Student: The target is small ribosomal subunit protein uS2c (rps2) from Bigelowiella natans.

Target sequence: MNFELKNFNTIRINKNQTILIKTTNLENSSKEDTYQFILKMLKAGVHFGHKIKKWNPKMSPFIYQKLQGIHIIDIIQSYTYLKKACKLVYSKSLTDNYNTFLFVGTKKQSPIPNSIFYHASRCNSFYINNKWLSGMLTNWENTTRSINTLKYLKVYQKTNMFSKLSMKTHSIIDKKKNRLEKYFGGIQNMTSLPSTVILVGQHNEITASKECRKLGINNITILDTDCNPEFVDLFIPANDDSSSSLNLILGELQVAINIGRQKFCENLKTWKNSSSILKQI

Starting nanobody: EVQLVESGGGLVQPGGSLRLSCAASGFTFSDNYMAWYRQAPGKGRELVAGIYSDDSTSYADSVKGRFTISRDNAKNTLYLQMNSLRPEDTAVYYCARDDYTWGSYTRTDYWGQGTLVTVSS

Folding the sequences together gives this model.
């Protein structure tokens, strides 16, 4: 393994692990804060890619080196793209429209569905973490009908008329409600299409990615070394297999969304005060 | 010091067009959310249009298809092209910039003093 030695600094992530970082990628005014966050990313394993033979060659610009049969992602680029994504979602969260963000990640036998649910829930955003059904966004009218059916069944199950139905009818309605909850529970309060979709696990979510592209919806994706960056508007080159990596990245997006929503609430308060002053003149 | 200065407001007949400009000074005009707001007499301030760091845009429903937000990062200037103007578009129009520093989680907004647009026959 060969490194370009000039213009590099080293970061020690523990006693046995060290990585080189180009000095030209560090910002002067926040070098210590940047350094500490990069250490946090390294400790979370953000830089660990897939096995070398599973890579997509188009991810080559984002691969730092090969180590022990896997690709190591360039952590400086991971940091830079995460910063850009956080800035974008902050600005898009300057609104009272909670339909803005949809988090998508359905890969079974991985930390993705749980991480998606956890972080979307904590920034009052919507999610699909079980299965992406074809047409969920491109056929929004049908999706809205499915959402309304779910809401109706949840209310209907609490009525006296429902309690009087046969056991067979109870089971049919329960099965239908449970299926709808499984697929649409995370979007049941959505009233319009999102403006931004955050995707994890490109291979499992290719249909969702294509639907975003067709509708002109911004797509932010965590891309591991086996992914295609050409299908995405904004991406974060990062490990998408580890819970600690996902929770760090999605956590920063969650915080940025919450900060922007808080700022919007503060702006509304200022605007109300300004309106009162103008009326007095 | 950060300053935003709007220009291009004026009197125009219904159906007419105006182009508002917002010149920025005291900072670099890159990669931040910028927006146009308006405030009609006796009303609250409302968002008209926004442009995001990826150059995507958003519009209030009342102006979609009639107004276009754009910016020129080389000139540090934000624009609002207003077409098919209606009397209800009469307002003071404000340019705004929202700065967000990821890492420190610092957020600051800046407002211009406004430019008056009057649409009347």
């Amino acid at each position: 393994m060969n490194f370009e030695l000039k213009n590099f600094n080293t970061i020690r992530i523990n006693k046995n692990q060290t990585i080189l970082i180009k000095t030209t990628n560090l910002e002067n005014s926040s070098k210590e804060d940047t350094y500490q966050f990069i250490l946090k990313m390294l400790k979370a394993g953000v830089h660990f890619g897939h096995k070398i033979k599973k890579w997509n060659p188009k991810m080559s610009p984002f691969i730092y080196q090969k180590l022990q049969g896997i690709h190591i992602i360039d952590i400086i680029q991971s940091y830079t793209y995460l910063k850009k994504a956080c800035k974008l979602v902050y600005s898009k969260s300057l609104t009272d429209n909670y339909n803005t963000f949809l988090f998508v990640g359905t890969k079974k036998q991985s930390p993705i569905p749980n991480s998606i649910f956890y972080h979307a829930s904590r920034c009052n955003s919507f999610y699909i973490n079980n299965k992406w059904l074809s047409g969920m966004l491109t056929n929004w009218e049908n999706t809205t009908r499915s959402i309304n059916t779910l809401k109706y069944l949840k209310v209907y199950q609490k009525t006296n008329m429902f309690s009087k139905l046969s056991m067979k009818t109870h089971s049919i309605i329960d099965k239908k409600k449970n299926r709808l909850e499984k697929y649409f529970g995370g979007i049941q309060n959505m009233t319009s299409l999102p403006s931004t979709v955050i995707l994890v696990g490109q291979h499992n979510e290719i249909t969702a990615s294509k639907e975003c592209r067709k509708l002109g919806i911004n797509n932010i994706t965590i891309l591991d070394t086996d992914c295609n960056p050409e299908f995405v508007d904004l991406f974060i080159p990062a490990n998408d297999d580890s819970s600690s990596s996902l929770n760090l990245i999605l956590g920063e997006l969650q915080v940025a969304i919450n900060i922007g929503r808080q700022k919007f609430c503060e702006n509304l308060k200022t605007w109300k005060n300004s309106s009162s002053i103008l009326k007095q003149i | 010091e950060v300053q935003l200065v709007e220009s291009g407001g004026g009197l125009v007949q219904p159906g007419g067009s105006l182009r508002l400009s917002c010149a920025a000074s005291g900072f670099t005009f890159s990669d931040n959310y910028m927006a146009w707001y308006r405030q009609a007499p006796g009303k609250g301030r409302e968002l008209v249009a926004g442009i995001y760091s990826d150059d995507s845009t958003s519009y209030a429903d009342s102006v979609k298809g009639r107004f276009t937000i754009s910016r020129d990062n080389a000139k540090n200037t934000l624009y609002l092209q207003m077409n098919s103007l209606r009397p209800e578009d009469t307002a003071v129009y404000y340019c705004a910039r929202d700065d967000y520093t990821w890492g420190s989680y610092t957020r600051t907004d800046y407002w211009g003093q406004g430019t008056l647009v009057t649409v009347s026959s």

Tutor: Every structure and binding outcome here is a computed prediction, not an assay result.

Student: Numbering the nanobody sequentially, what happens with the swaps N32Y, Y52H, Y100Q and R107N?

Tutor: N32 hydrogen-bonds to target K87, and Y52 touches target L88, S91 and K92. Y100 and R107 share target Y90 and I259, and R107 also pairs with target E266. This candidate ranks far worse, with no reliable placement. Losing two contacting tyrosines may be responsible, but no swap is isolated.

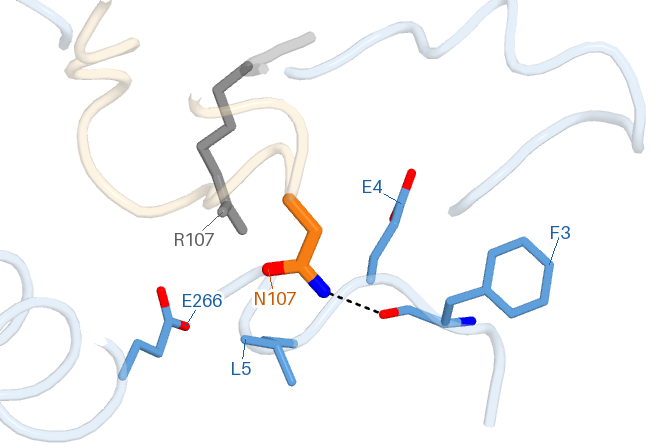
R107N near target F3, E4, L5 and E266, with the old binder overlaid on the new pose (old side chain gray, new orange, target blue). The close-ups each come from a single predicted structure, whose polar contacts are dashed; a bond that most other predictions lack is treated as absent in the text.

Student: Back on the starting design, what about T106R, R107Y, T108E and Y110H in CDR3?

Tutor: Only R107 has steady contacts, including one with the like-charged target K263. The candidate is superior by the score and becomes the template for further swaps. Y107 lies against target Y90, I259 and K263, while binder D98 gains a salt bridge to K263. Relieving repulsion plausibly outweighs losing the E266 pairing, though the other swaps may contribute.

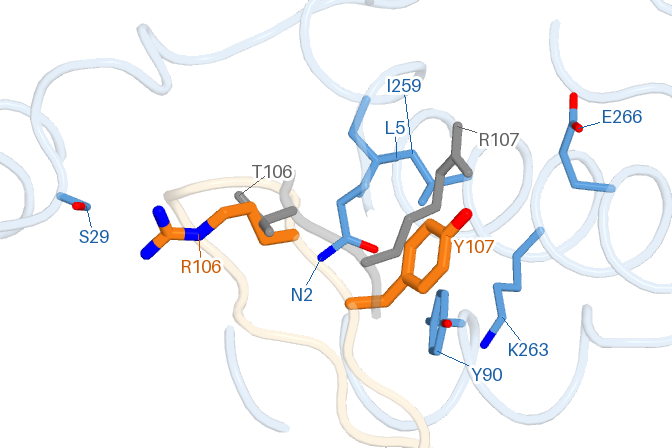
R107Y and T106R, with target residues including Y90, I259, K263 and E266.

Student: How do Y52R and Y100L fare?

Tutor: Y52 in CDR2 covers target L88, S91 and K92; Y100 in CDR3 sits among target C86, K87, Y90, A256 and I259. The result is far inferior by the score, and its pose is uncertain. At least one ring probably supplies essential packing.

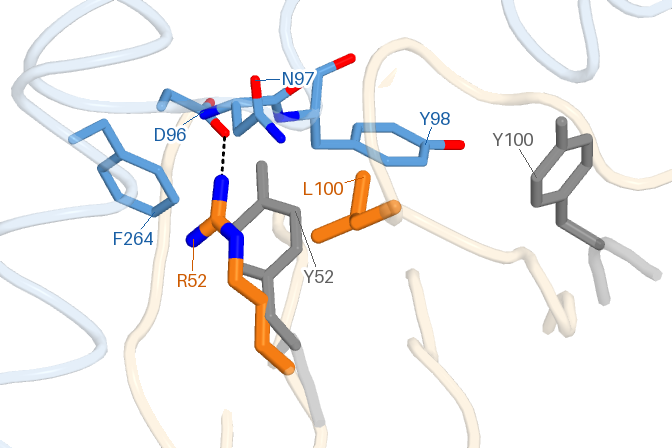
Y100L and Y52R, with the old binder overlaid on the new pose, and target D96, N97, Y98 and F264.

Student: And N32E with E108T?

Tutor: Neither position holds a steady contact in this template. The candidate ranks about level, so the template stays. The pose shifts and E32 in CDR1 forms a salt bridge with target K87, without net benefit.

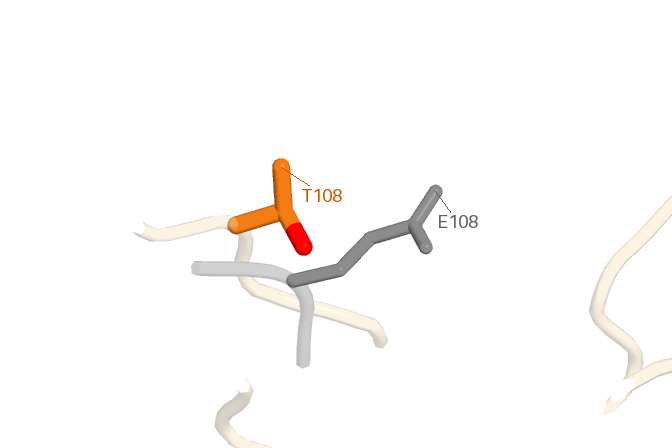
E108T, with no target residue close enough to draw.

Student: What if E108T comes with T101K?

Tutor: Both old CDR3 residues lack lasting target contacts. This pair ranks better and is carried forward. The new residues lack them too, so contacts leave the gain unexplained.

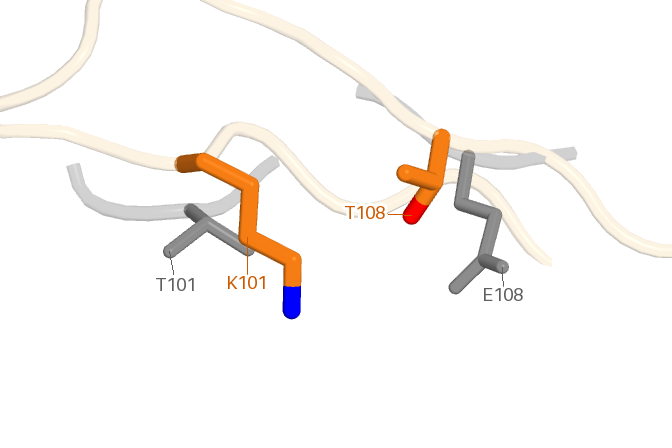
E108T and T101K, with no target residue within drawing range.

Student: What does R106W do?

Tutor: R106 in CDR3 has no regular partner on the target. The swap ranks slightly worse and is dropped. The pose moves, but the tryptophan finds no partner either, perhaps leaving a greasy ring exposed.

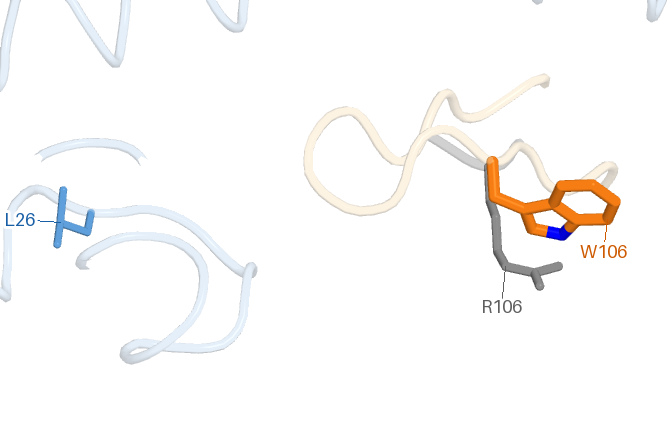
R106W with target L26.

Student: How about N32D and K101T?

Tutor: Neither N32 nor K101 steadily touches the target. The candidate is inferior by the score. D32 pairs with target K87, as E32 does, while T101 stays unengaged. Restoring threonine may be the cost, though the swaps are not separated.

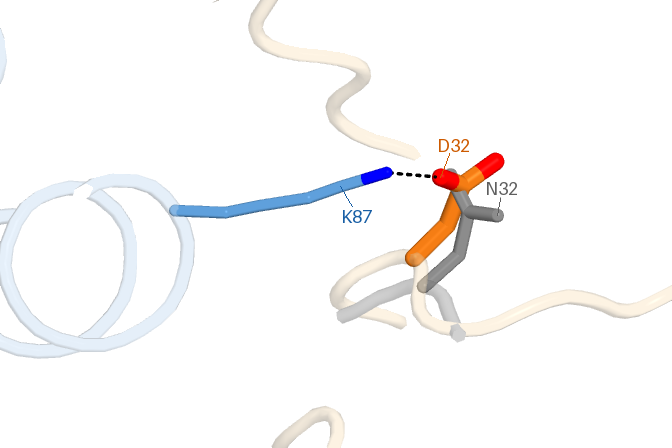
N32D with target K87.

Student: What comes of G50A in CDR2?

Tutor: G50 makes no consistent contact. The ranking is essentially unchanged, and glycine stays. The added methyl grazes target T95, which binder Y33 and L47 now reach, but binder D98 loses its bridge to target K263. These changes may cancel.

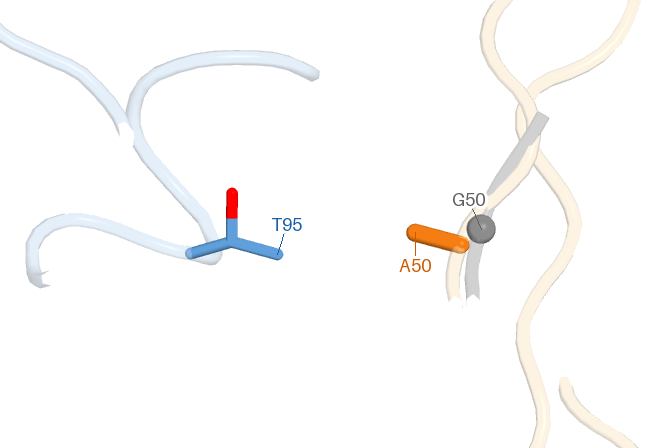
G50A with target T95.

Student: And S53P together with K101T?

Tutor: S53 in CDR2 only brushes target L88, and K101 is unengaged. This ranks worse. Proline lightly meets target L88 and S91, and T101 adds no contact. Either a constrained backbone or the threonine could be responsible.

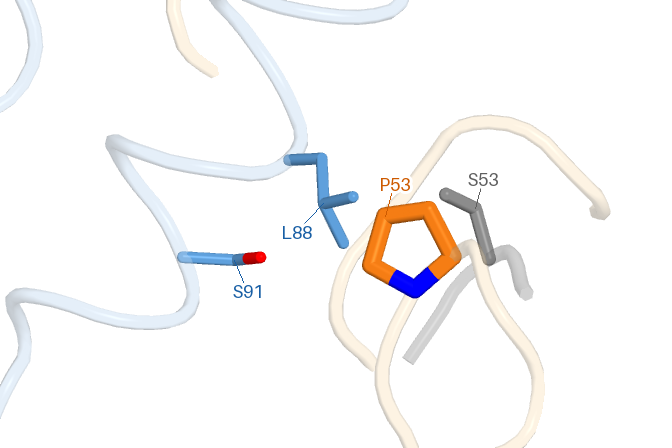
S53P with target L88 and S91.

Student: What about changing that unengaged lysine alone, with K101V?

Tutor: It roughly ties with the template, which keeps lysine. Valine also makes no steady contact. Positive charge therefore seems unnecessary here, and contacts do not explain why threonine might differ.

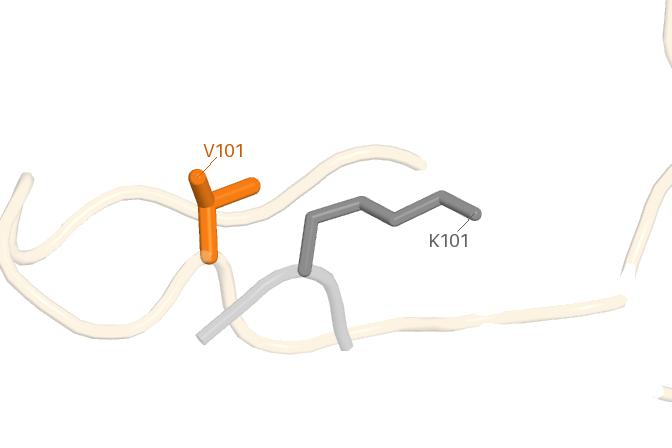
K101V, with no target residue near enough to show.

Student: How do S30D and G103L compare?

Tutor: S30 in CDR1 and G103 in CDR3 have no stable contacts. The candidate ranks better and becomes the template. In a shifted pose, L103 rests against target F37 and Y79, while D30 remains free. Covering those aromatic rings with a hydrophobic side chain is the likelier cause, though D30 cannot be excluded.

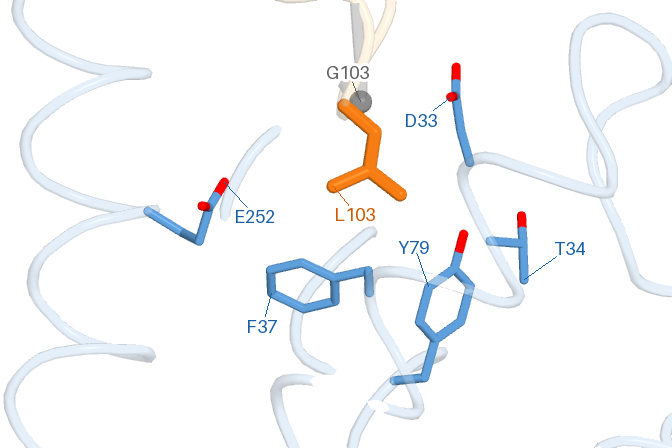
G103L with target D33, T34, F37, Y79 and E252.

Student: What happens with D30S, K101E and L103G?

Tutor: Of these, only L103 touches the target, at F37 and Y79. The combination is inferior by the score. None of the replacements holds a contact, and binder D98 loses target L94. That fits a useful leucine, although three positions change together.

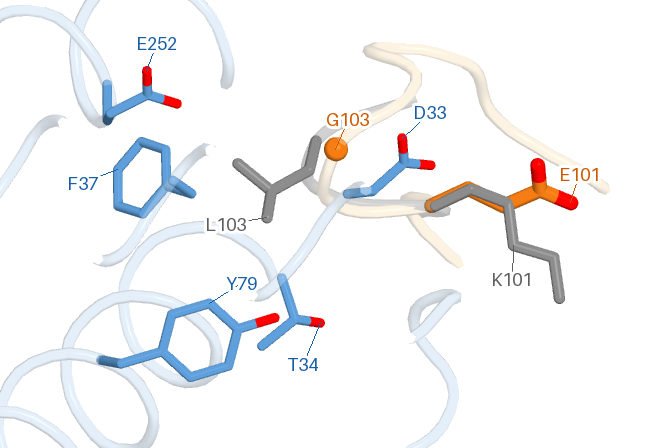
L103G and K101E with target D33, T34, F37, Y79 and E252.

Student: And S104K by itself?

Tutor: S104 in CDR3 just skims target D33. The swap ranks slightly better and joins the template. K104 forms a salt bridge with D33, while binder Y105 loses contact with target I259. Charge pairing probably accounts for the small gain.

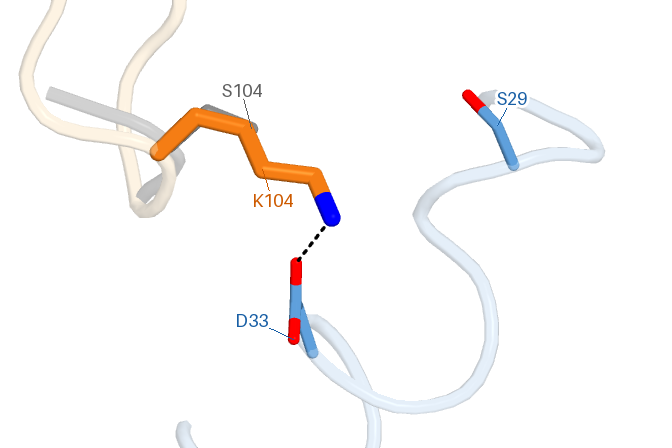
S104K with target S29 and D33.

Student: What about K101T, L103G and K104S?

Tutor: L103 lies against target D33, F37 and Y79, K104 pairs with D33, and K101 has no partner. The candidate ranks worse. No replacement holds the target, suggesting that the lost packing and charge pairing matter, though T101 may share the blame.

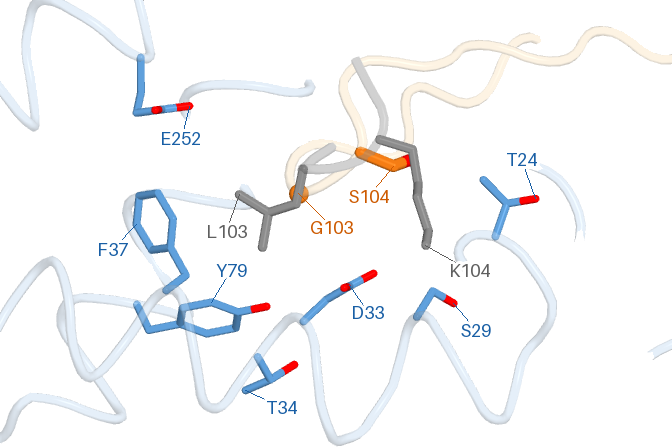
L103G and K104S, with target residues including D33, F37 and Y79.

Student: How do S56E and D109Q do?

Tutor: S56 in CDR2 hydrogen-bonds to target K92, and D109 in CDR3 forms a salt bridge with target K263. The pair is inferior by the score. E56 bridges to K92 and reaches target Y98 and N218, but Q109 offers K263 only a hydrogen bond, and binder framework residues Y37 and R45 leave target W271. Those losses may outweigh the additions.

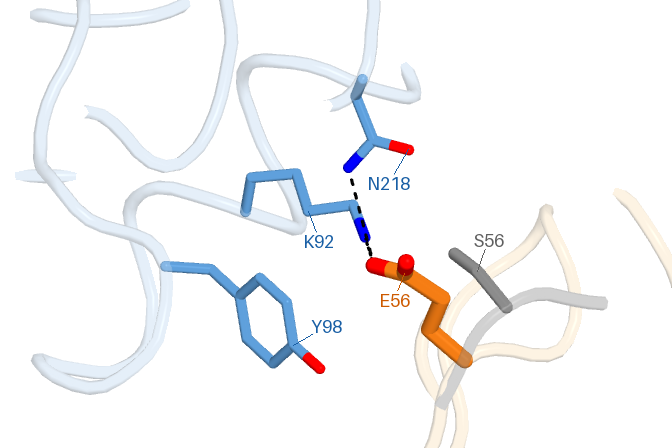
S56E with target K92, Y98 and N218.

Student: And D54M?

Tutor: D54 in CDR2 leans on target L88. The swap ranks worse. Methionine merely grazes target K84 as the pose shifts; binder Y37 and R45 lose target W271, and binder Y52 loses target S91. The longer side chain apparently disturbs the fit without adding useful hydrophobic contact.

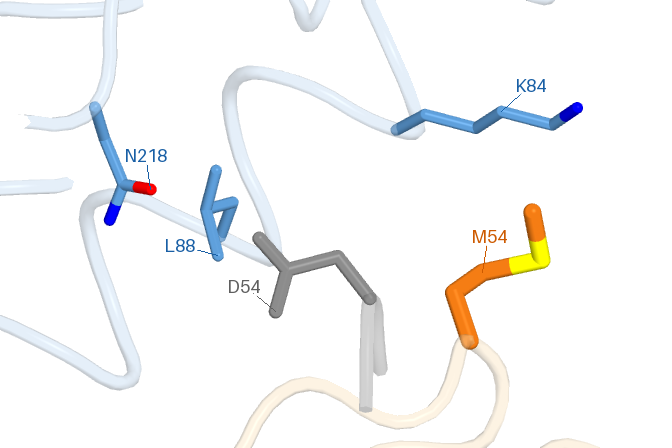
D54M with target K84, L88 and N218.

Student: Which design comes out best overall?

Tutor: The template that gains S104K. It carries S30D, T101K, G103L, S104K, T106R, R107Y and Y110H, ranks far better than the start, and has a confidently predicted interface.

Final sequence: EVQLVESGGGLVQPGGSLRLSCAASGFTFDDNYMAWYRQAPGKGRELVAGIYSDDSTSYADSVKGRFTISRDNAKNTLYLQMNSLRPEDTAVYYCARDDYKWLKYRYTDHWGQGTLVTVSS

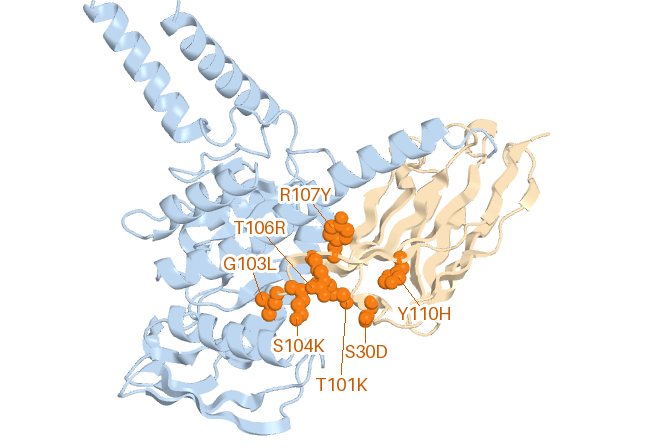
The final complex, with the target pale blue, the binder pale orange and side chains differing from the start as orange spheres.

Student: So what does this target want from a binder?

Tutor: The predictions favor an aromatic, hydrophobic CDR3 against the target's helices: binder Y100 and Y107 around target Y90, and binder L103 with the unvaried W102 over target F37 and Y79. Complementary charges surround these, with binder K104 meeting target D33, binder D99 meeting target K87, and binder D98 and D109 meeting target K263. Binder W102 and Y105 also hydrogen-bond to target E252.

Beyond CDR3, they favor keeping binder Y52 against target S91 and K92, binder D54 by target L88, and binder Y37, R45 and W111 around target W271. They disfavor replacing Y52 and Y100 together, methionine at binder position 54, and possibly a positive charge beside target K263. An extra salt bridge does not guarantee stronger predicted binding.